Tuning a minibinder against a Sarcocystidae enoyl-CoA hydratase/isomerase family protein

The target is an enoyl-CoA hydratase/isomerase family protein from Sarcocystidae.

Target sequence: MGVRSSESTPRLDGPDGDGVFTLHLGRDENRITRSAIAELHRALDQIERSTGPAACVLCSSGKFFCNGLSITELSSESEEFLRSFQQLLKRLLGFPVPLVAAINGHAFGGGAMLACVCDYRVMRKDRGFLCVNEVLIGLPLTPGMCAVIQSKIDRSLWTSTMLRGQRWTGTEALAARIVDNVAVGDAEVLKTARRLAASVAAFGENRVVYGSIKREIYARELRALDEGNGSAAEFIEQMKGNAPAATPKL

Starting binder: DDDDDEDDRRLNRRIRRRLERILRRVRNGEPDPEVRRDYLIVLIEIVNNNPELPDDILELAMRAIAALRR

Folding the sequences together gives this model.
């Protein structure tokens, strides 16, 4: 519990005896910052250097899985920040080891994208939404961000998901095939995700083959993640500032 | 949990009133880019800090954000 507890504090545990790593995002809002991106890359380096069966569970505790990008960091040096986040998404989407998202709670915006870059999703049934909320807060999606969502959410659901900002519960997401399983409570979500990760860790042993197949599956999405900000550039300019002014009195 | 529900309702009423005030201030646009950015940041934070916001209150935030887009 430190100052700015809303920020993600990534930490890697494992692997366990089945080759399963656990990558924790934190215990509060788990907003993605530049520092969190750097820590996530270091965790991914450790996983890639390992040998033998491997899979990774991406998880959180508390009310949120991930509440998206830090608004503070988005409002300063926005282009570089969004590029670094898109490169993280690219690395995860093409990661040569199975990834399982253990969605314990709210996964919003960039948090929904983190869930979608994983190969599998297990979601808490009784609390939390998966939500691509950019339309609700007046943000366009970059080409890469849009492509990540499209890679895991059926085309018939794109309007409700991205143009209406539907807040998907675990039950709804399971019925829509957005998530692979649901569970009641944080502990059971994590346990179910680890069980799934263990069941697929053998596929991660051949990093070269697993990664090569993912690069073919996601070739379009990986290219889109390199295309920069697209139409989001105008909004990024509106968000830029040198220092935050005092909150308007209202 | 019962206390949480009552706290949520009080919070939602405060957020609604705040959003209504902001919308009234900005419904005809805001020409100053710095003030516009400050309002946009505030509105985005209200929505992001309240993921369970009722749809009707969320719509107020969306309308205020739209008004600030020139």
């Amino acid at each position: 519990m430190g100052v700015r507890s809303s920020e993600s504090t990534p930490r890697l545990d494992g692997p366990d005896g089945d080759g399963v790593f656990t990558l924790h995002l934190g215990r509060d809002e788990n907003r993605i910052t530049r520092s969190a991106i750097a820590e996530l890359h270091r965790a991914l380096d450790q996983i890639e250097r390992s040998t033998g069966p491997a899979a990774c569970v991406l998880c959180s505790s508390g009310k949120f899985f991930c509440n998206g990008l830090s608004i503070t960091e988005l409002s300063s040096e926005s282009e570089e920040f969004l590029r670094s986040f898109q490169q993280l998404l690219k690395r995860l989407l093409g990661f040569p080891v199975p990834l399982v998202a253990a969605i314990n709670g709210h996964a919003f915006g960039g948090g929904a994208m983190l869930a979608c870059v994983c190969d599998y999703r297990v979601m808490r049934k009784d609390r939390g939404f998966l939500c691509v909320n950019e339309v609700l807060i007046g943000l366009p999606l970059t080409p890469g961000m849009c492509a990540v969502i499209q890679s895991k959410i059926d085309r018939s659901l794109w309007t409700s998901t991205m143009l209406r900002g539907q807040r998907w519960t675990g039950t709804e997401a399971l019925a829509a095939r957005i998530v692979d399983n649901v569970a009641v409570g944080d502990a059971e979500v994590l346990k179910t995700a680890r069980r799934l990760a263990a069941s697929v860790a053998a596929f991660g042993e051949n990093r070269v083959v697993y990664g090569s197949i993912k690069r073919e599956i996601y070739a379009r999405e990986l290219r889109a993640l390199d295309e920069g900000n697209g139409s989001a550039a105008e909004f990024i300019e509106q968000m830029k500032g040198n220092a935050p002014a005092a909150t308007p009195k209202l | 949990d019962d206390d949480d529900d009552e706290d949520d309702r009080r919070l939602n009423r405060r957020i609604r009133r705040r959003l209504e005030r902001i919308l009234r201030r900005v419904r005809n646009g805001e020409p100053d880019p710095e003030v516009r950015r400050d309002y946009l940041i505030v509105l985005i934070e209200i929505v992001n800090n309240n993921p369970e916001l009722p749809d009707d209150i969320l719509e107020l935030a969306m309308r205020a954000i739209a008004a600030l887009r020139r």

All structures and binding changes here are a computational model's predictions, and none was observed experimentally.

Round 1 tried I22V/L58F, and predicted binding weakened sharply. The binder's I22, in helix 1, had rested against target L250, and its L58, in helix 3, against target L136. The mutant could not be placed reliably on the target, and either the smaller valine or the bulkier phenylalanine could have been responsible.

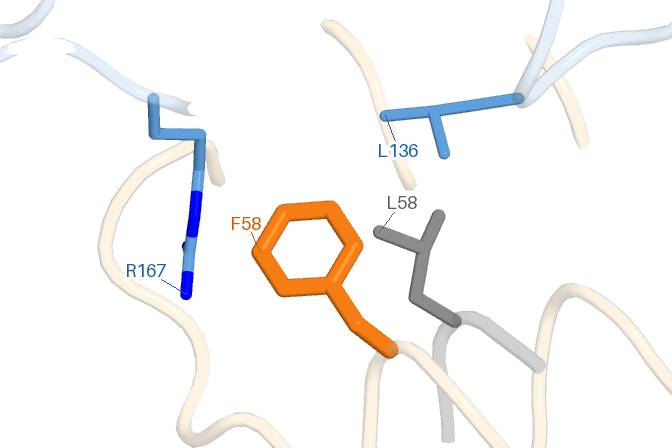
L58F near target L136 and R167, with the old side chain gray, the new one orange and target residues blue. Only one of the repeated predictions is pictured each time, with dashes for its possible hydrogen bonds; the text goes by what most predictions agree on, which may be fewer bonds.

In round 2, the calculations indicated that L53Y strongly disfavored the complex. L53, in the loop between binder helices 2 and 3, had hydrogen-bonded to target R167 through its backbone. Tyrosine has the same backbone, yet no dependable binding mode emerged, so the ring may have disturbed the loop.

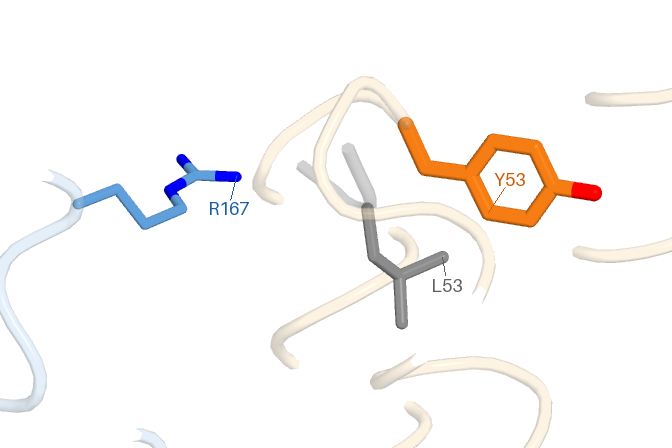
L53Y beside target R167.

Round 3 brought D38L/E45P and a large drop in predicted binding. In binder helix 2, D38 had only grazed target A245, while E45 had formed a salt bridge with target R31 and leaned on target I71. The mutant's placement was uncertain. Proline removes the charge and tends to break helices, making it the likelier culprit, though it was never tested alone.

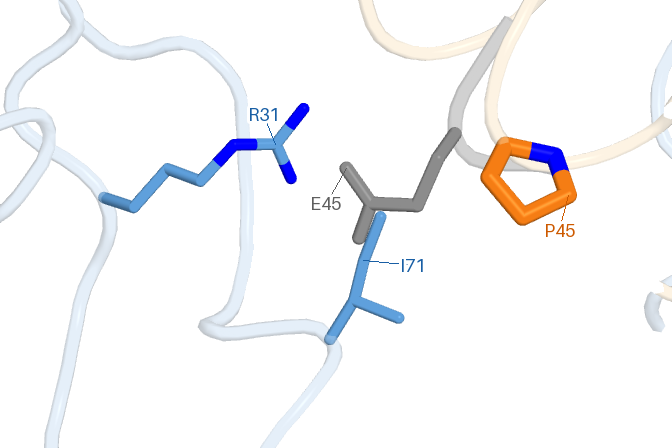
E45P with target R31 and I71.

Round 4 changed the binder by L58D, and the modelled result was severe impairment. No convincing complex formed. A short, charged aspartate is presumably a poor substitute for leucine against the target's greasy L136.

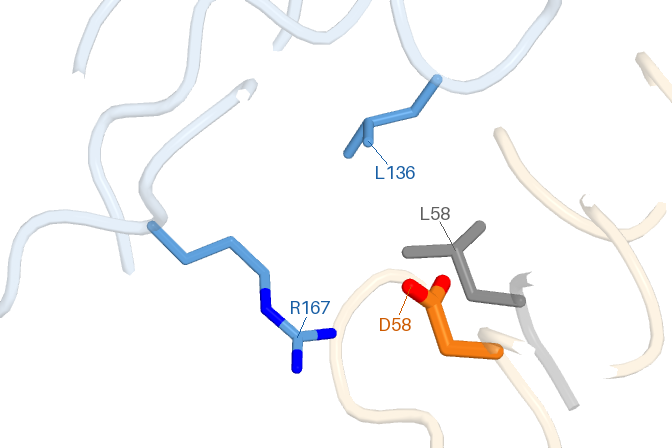
L58D with target L136 and R167.

Predicted affinity after R69Q, in round 5, turned out higher. R69, near the end of binder helix 3, had made no lasting target contact. Glutamine hydrogen-bonded to the backbone of target G138 and sat against that glycine and target F235, so the shorter, neutral side chain seems to have fitted better. This became the best design so far, and Q69 was carried forward.

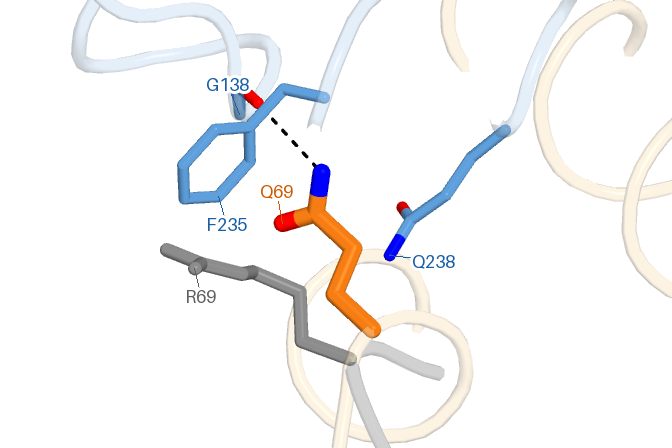
R69Q with target G138, F235 and Q238.

With P51D/L58Y in round 6, predicted binding fell steeply. The binder's loop residue P51 had nestled against target F64, H106 and F108, with a backbone hydrogen bond to target R167. The mutations put a charge at this aromatic patch and a large ring where L58 had met target L136. No trustworthy complex resulted, and their effects could not be separated.

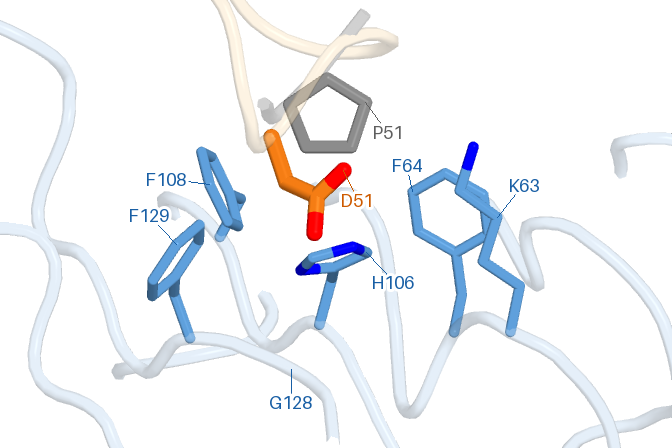
P51D laid onto the earlier design's pose, with target residues including F64, H106 and F108.

Round 7's calculations showed P51F heavily disfavoring the complex, again leaving the binder's position unresolved. Phenylalanine might seem a natural partner for the target's aromatics, but it is much larger than proline and does not constrain the backbone. Hydrophobicity alone was apparently not enough.

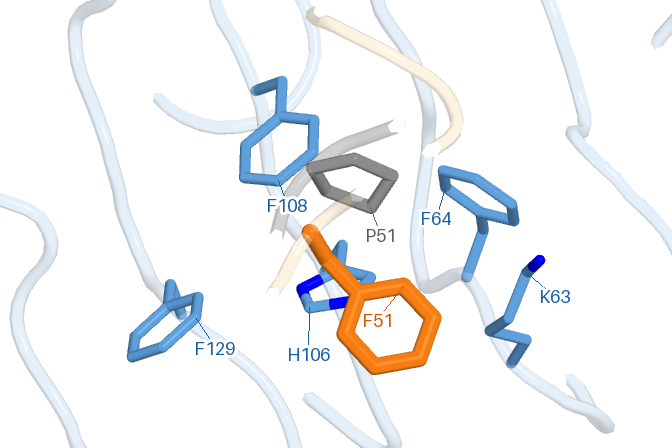
P51F among target F64, H106, F108 and F129.

For L53H, round 8 predicted a large decrease in binding. Histidine kept the backbone hydrogen bond to target R167, while the binder's Q69 lost touch with target F235. That hardly explains so large a drop. With both histidine and tyrosine faring badly, leucine may have been helping to shape the loop.

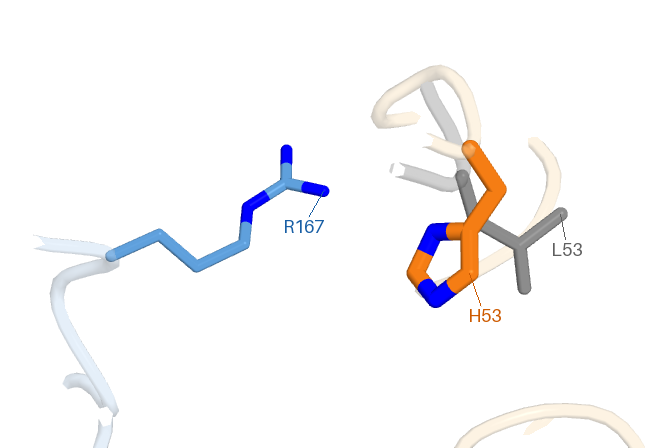
L53H beside target R167.

Round 9 introduced Q69M, which badly impaired modelled binding. Methionine still touched target G138 but lost the hydrogen bond to its backbone and the contact with target F235. Since neither methionine nor the original arginine made that bond, glutamine's amide was probably what counted.

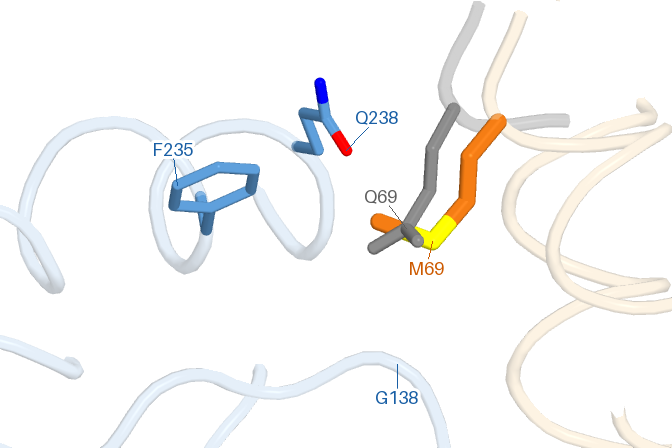
Q69M with target G138, F235 and Q238.

Predicted affinity after E45Q/N48S, in round 10, came out about unchanged. In binder helix 2, Q45 stayed against target I71 but gave up the salt bridge to target R31. S48 lost asparagine's hydrogen bond to target N133, gained one to R31 and kept the backbone bond to target N67. The binder's Q69 also traded its contact with target F235 for a hydrogen bond to target Q238. Gains and losses may have cancelled, and the pair was not kept.

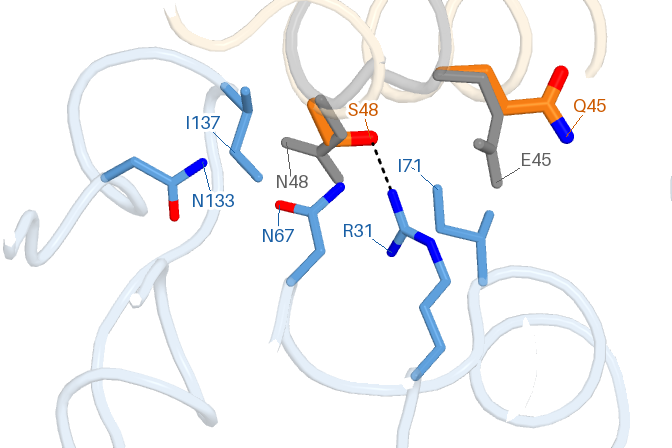
E45Q/N48S with target R31, N67, I71, N133 and I137.

With R37L in round 11, predicted binding weakened. Arginine, early in binder helix 2, had lain against target M239, whereas leucine touched target K240 instead. The longer side chain may have reached the methionine more easily.

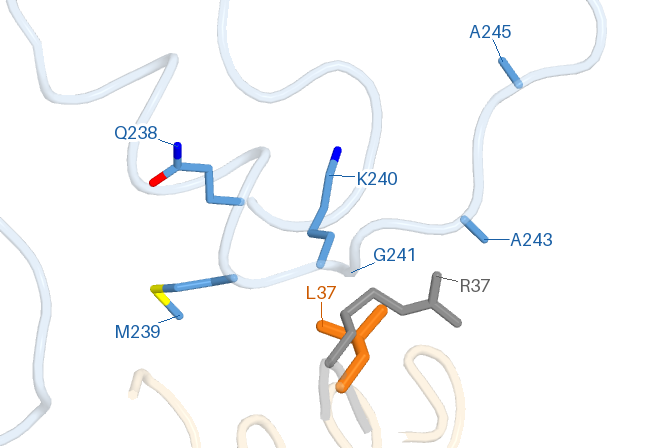
R37L near target M239, K240 and G241.

In round 12, the calculations indicated that E52L strongly disfavored binding. This binder loop glutamate had rested on target H106, and leucine found no lasting partner. The binder shifted, losing the contacts of its E45 with target I71 and its P51 with target F64, along with L53's backbone bond to target R167. Glutamate seems to have helped hold the loop in place.

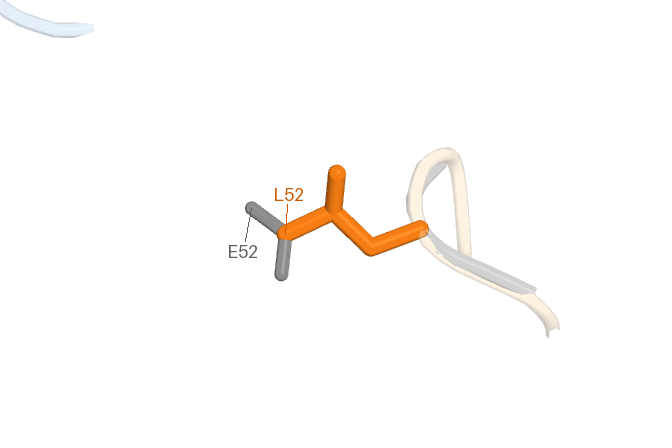
E52L with the old binder laid onto the new pose, and no target residue close enough to be drawn.

Round 13 tested R21Q, with essentially no change in predicted binding. By then R21, in binder helix 1, only brushed target L250, and glutamine made no persistent contact. There was probably little to lose, and R21 stayed.

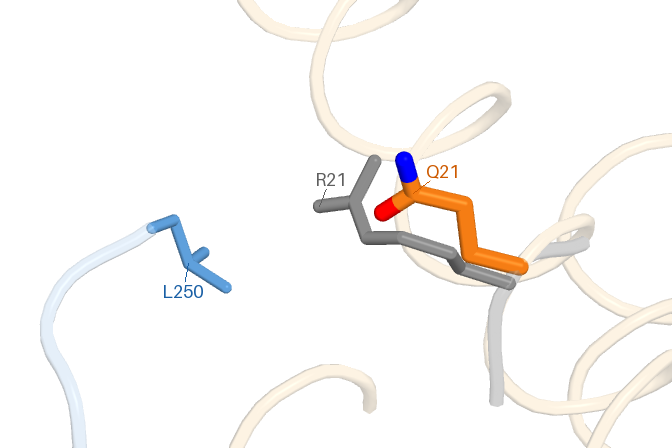
R21Q near target L250.

Round 14 changed the binder by Y39M, with no real net effect in the model. The helix 2 tyrosine had just skimmed target L250. Methionine had no regular partner, although the neighbouring binder residue L40 picked up a contact with target Q238. The mutation was not kept.

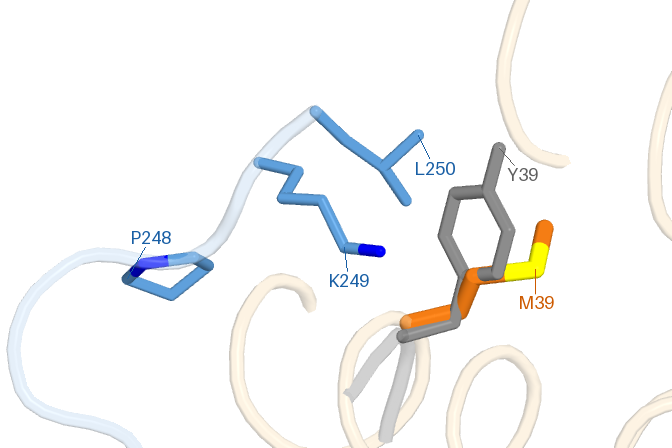
Y39M near target P248, K249 and L250.

Predicted affinity after P51K, in round 15, was far lower. Lysine kept the contacts with target F64, H106 and F108 and the backbone bond to target R167, and even added a hydrogen bond to target N67. Elsewhere, though, binder N49 lost its hydrogen bond to target R31, binder E52 left target H106, and binder Q69 left target F235. Every replacement tried at position 51 did poorly, suggesting that proline's rigidity set up its neighbours.

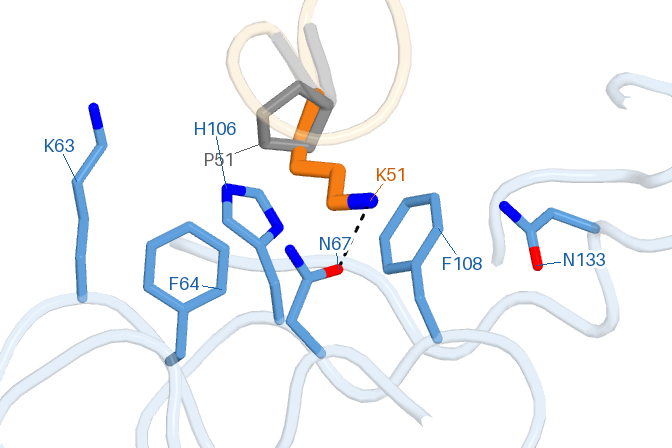
P51K with target residues including F64, N67, H106 and F108.

With N48I in round 16, predicted binding improved. Isoleucine gave up the hydrogen bond to target N133, kept the backbone bond to target N67, and settled against target R31, I71 and I137. The binder's Q69 also gained a hydrogen bond to target Q238. Filling the space by two target isoleucines plausibly paid more than the polar contacts of asparagine or serine had. I48 joined Q69 in the best design so far.

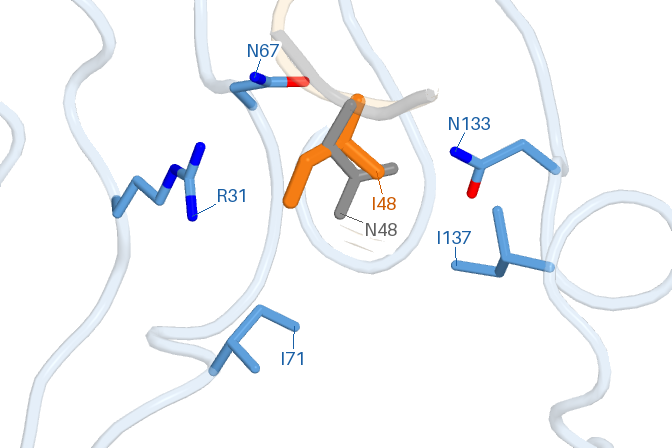
N48I with target R31, N67, I71, N133 and I137.

Round 17's calculations found V42E roughly neutral. The valine, in binder helix 2, had touched target P248, while glutamate made no lasting contact, and binder Y39 came away from target P248 and L250. Contacts with this end of the target sequence apparently contributed little. V42 stayed.

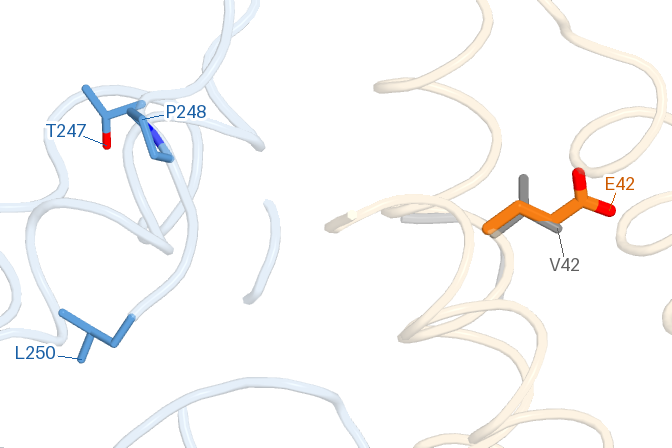
V42E near target T247, P248 and L250.

For N49R/D55W, round 18 predicted an increase in binding. At the end of binder helix 2, N49's hydrogen bond to target R31 gave way to two positive charges sitting close together. In helix 3, D55's salt bridge to target R167 gave way to a tryptophan only lightly touching target L136 and R167. Binder Y39 also lost contact with target P248. These contacts do not explain the gain, and neither mutation can be credited alone. Both were kept.

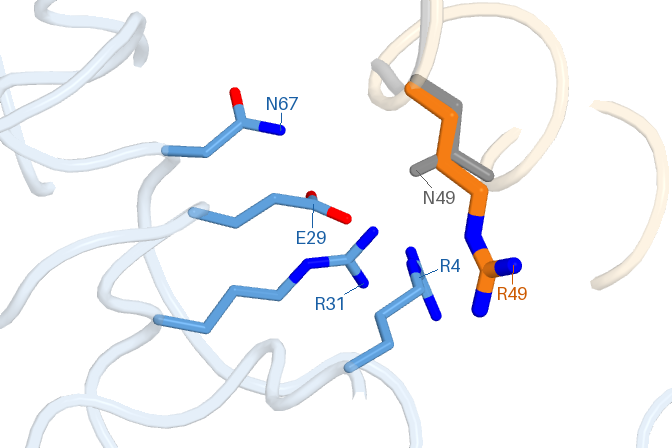
N49R with target R4, E29, R31 and N67.

The best design overall carried N48I/N49R/D55W/R69Q. It had a confidently modelled interface and was predicted to bind far better than the starting binder.

Final binder: DDDDDEDDRRLNRRIRRRLERILRRVRNGEPDPEVRRDYLIVLIEIVIRNPELPWDILELAMRAIAALQR

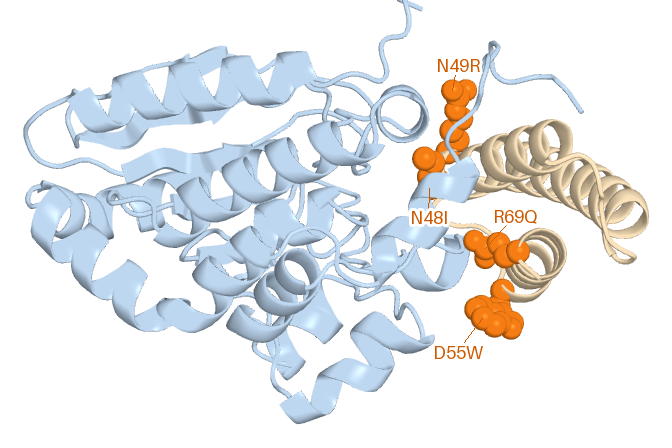
The final complex, with the target pale blue, the binder pale orange and side chains that differ from the start as orange spheres.

For this target, the predictions favor a hydrophobic core with a few well-placed polar groups. Binder I41, I44, V47, I48 and I65 covered target I71 and I137, while binder L58 and M62 covered target L136, though only positions 48 and 58 of these were varied. Isoleucine was preferred at 48, and leucine at 58, where aspartate did badly and aromatics appeared only in unsuccessful pairs. The binder loop did best with P51 against the target's aromatic patch, E52 at target H106, and L53 bonding through its backbone to target R167. Glutamine suited position 69, reaching target G138 and Q238, and arginine beat leucine at 37, beside target M239.

The predictions argue against altering binder positions 51 to 53, putting a charge at 58, losing the amide at 69 and, less certainly, placing proline within helix 2. Binder positions 21, 39 and 42 tolerated the changes tried. Salt bridges at 45 and 55 could each be given up alongside a second mutation, and R49 and W55 are supported only as a pair.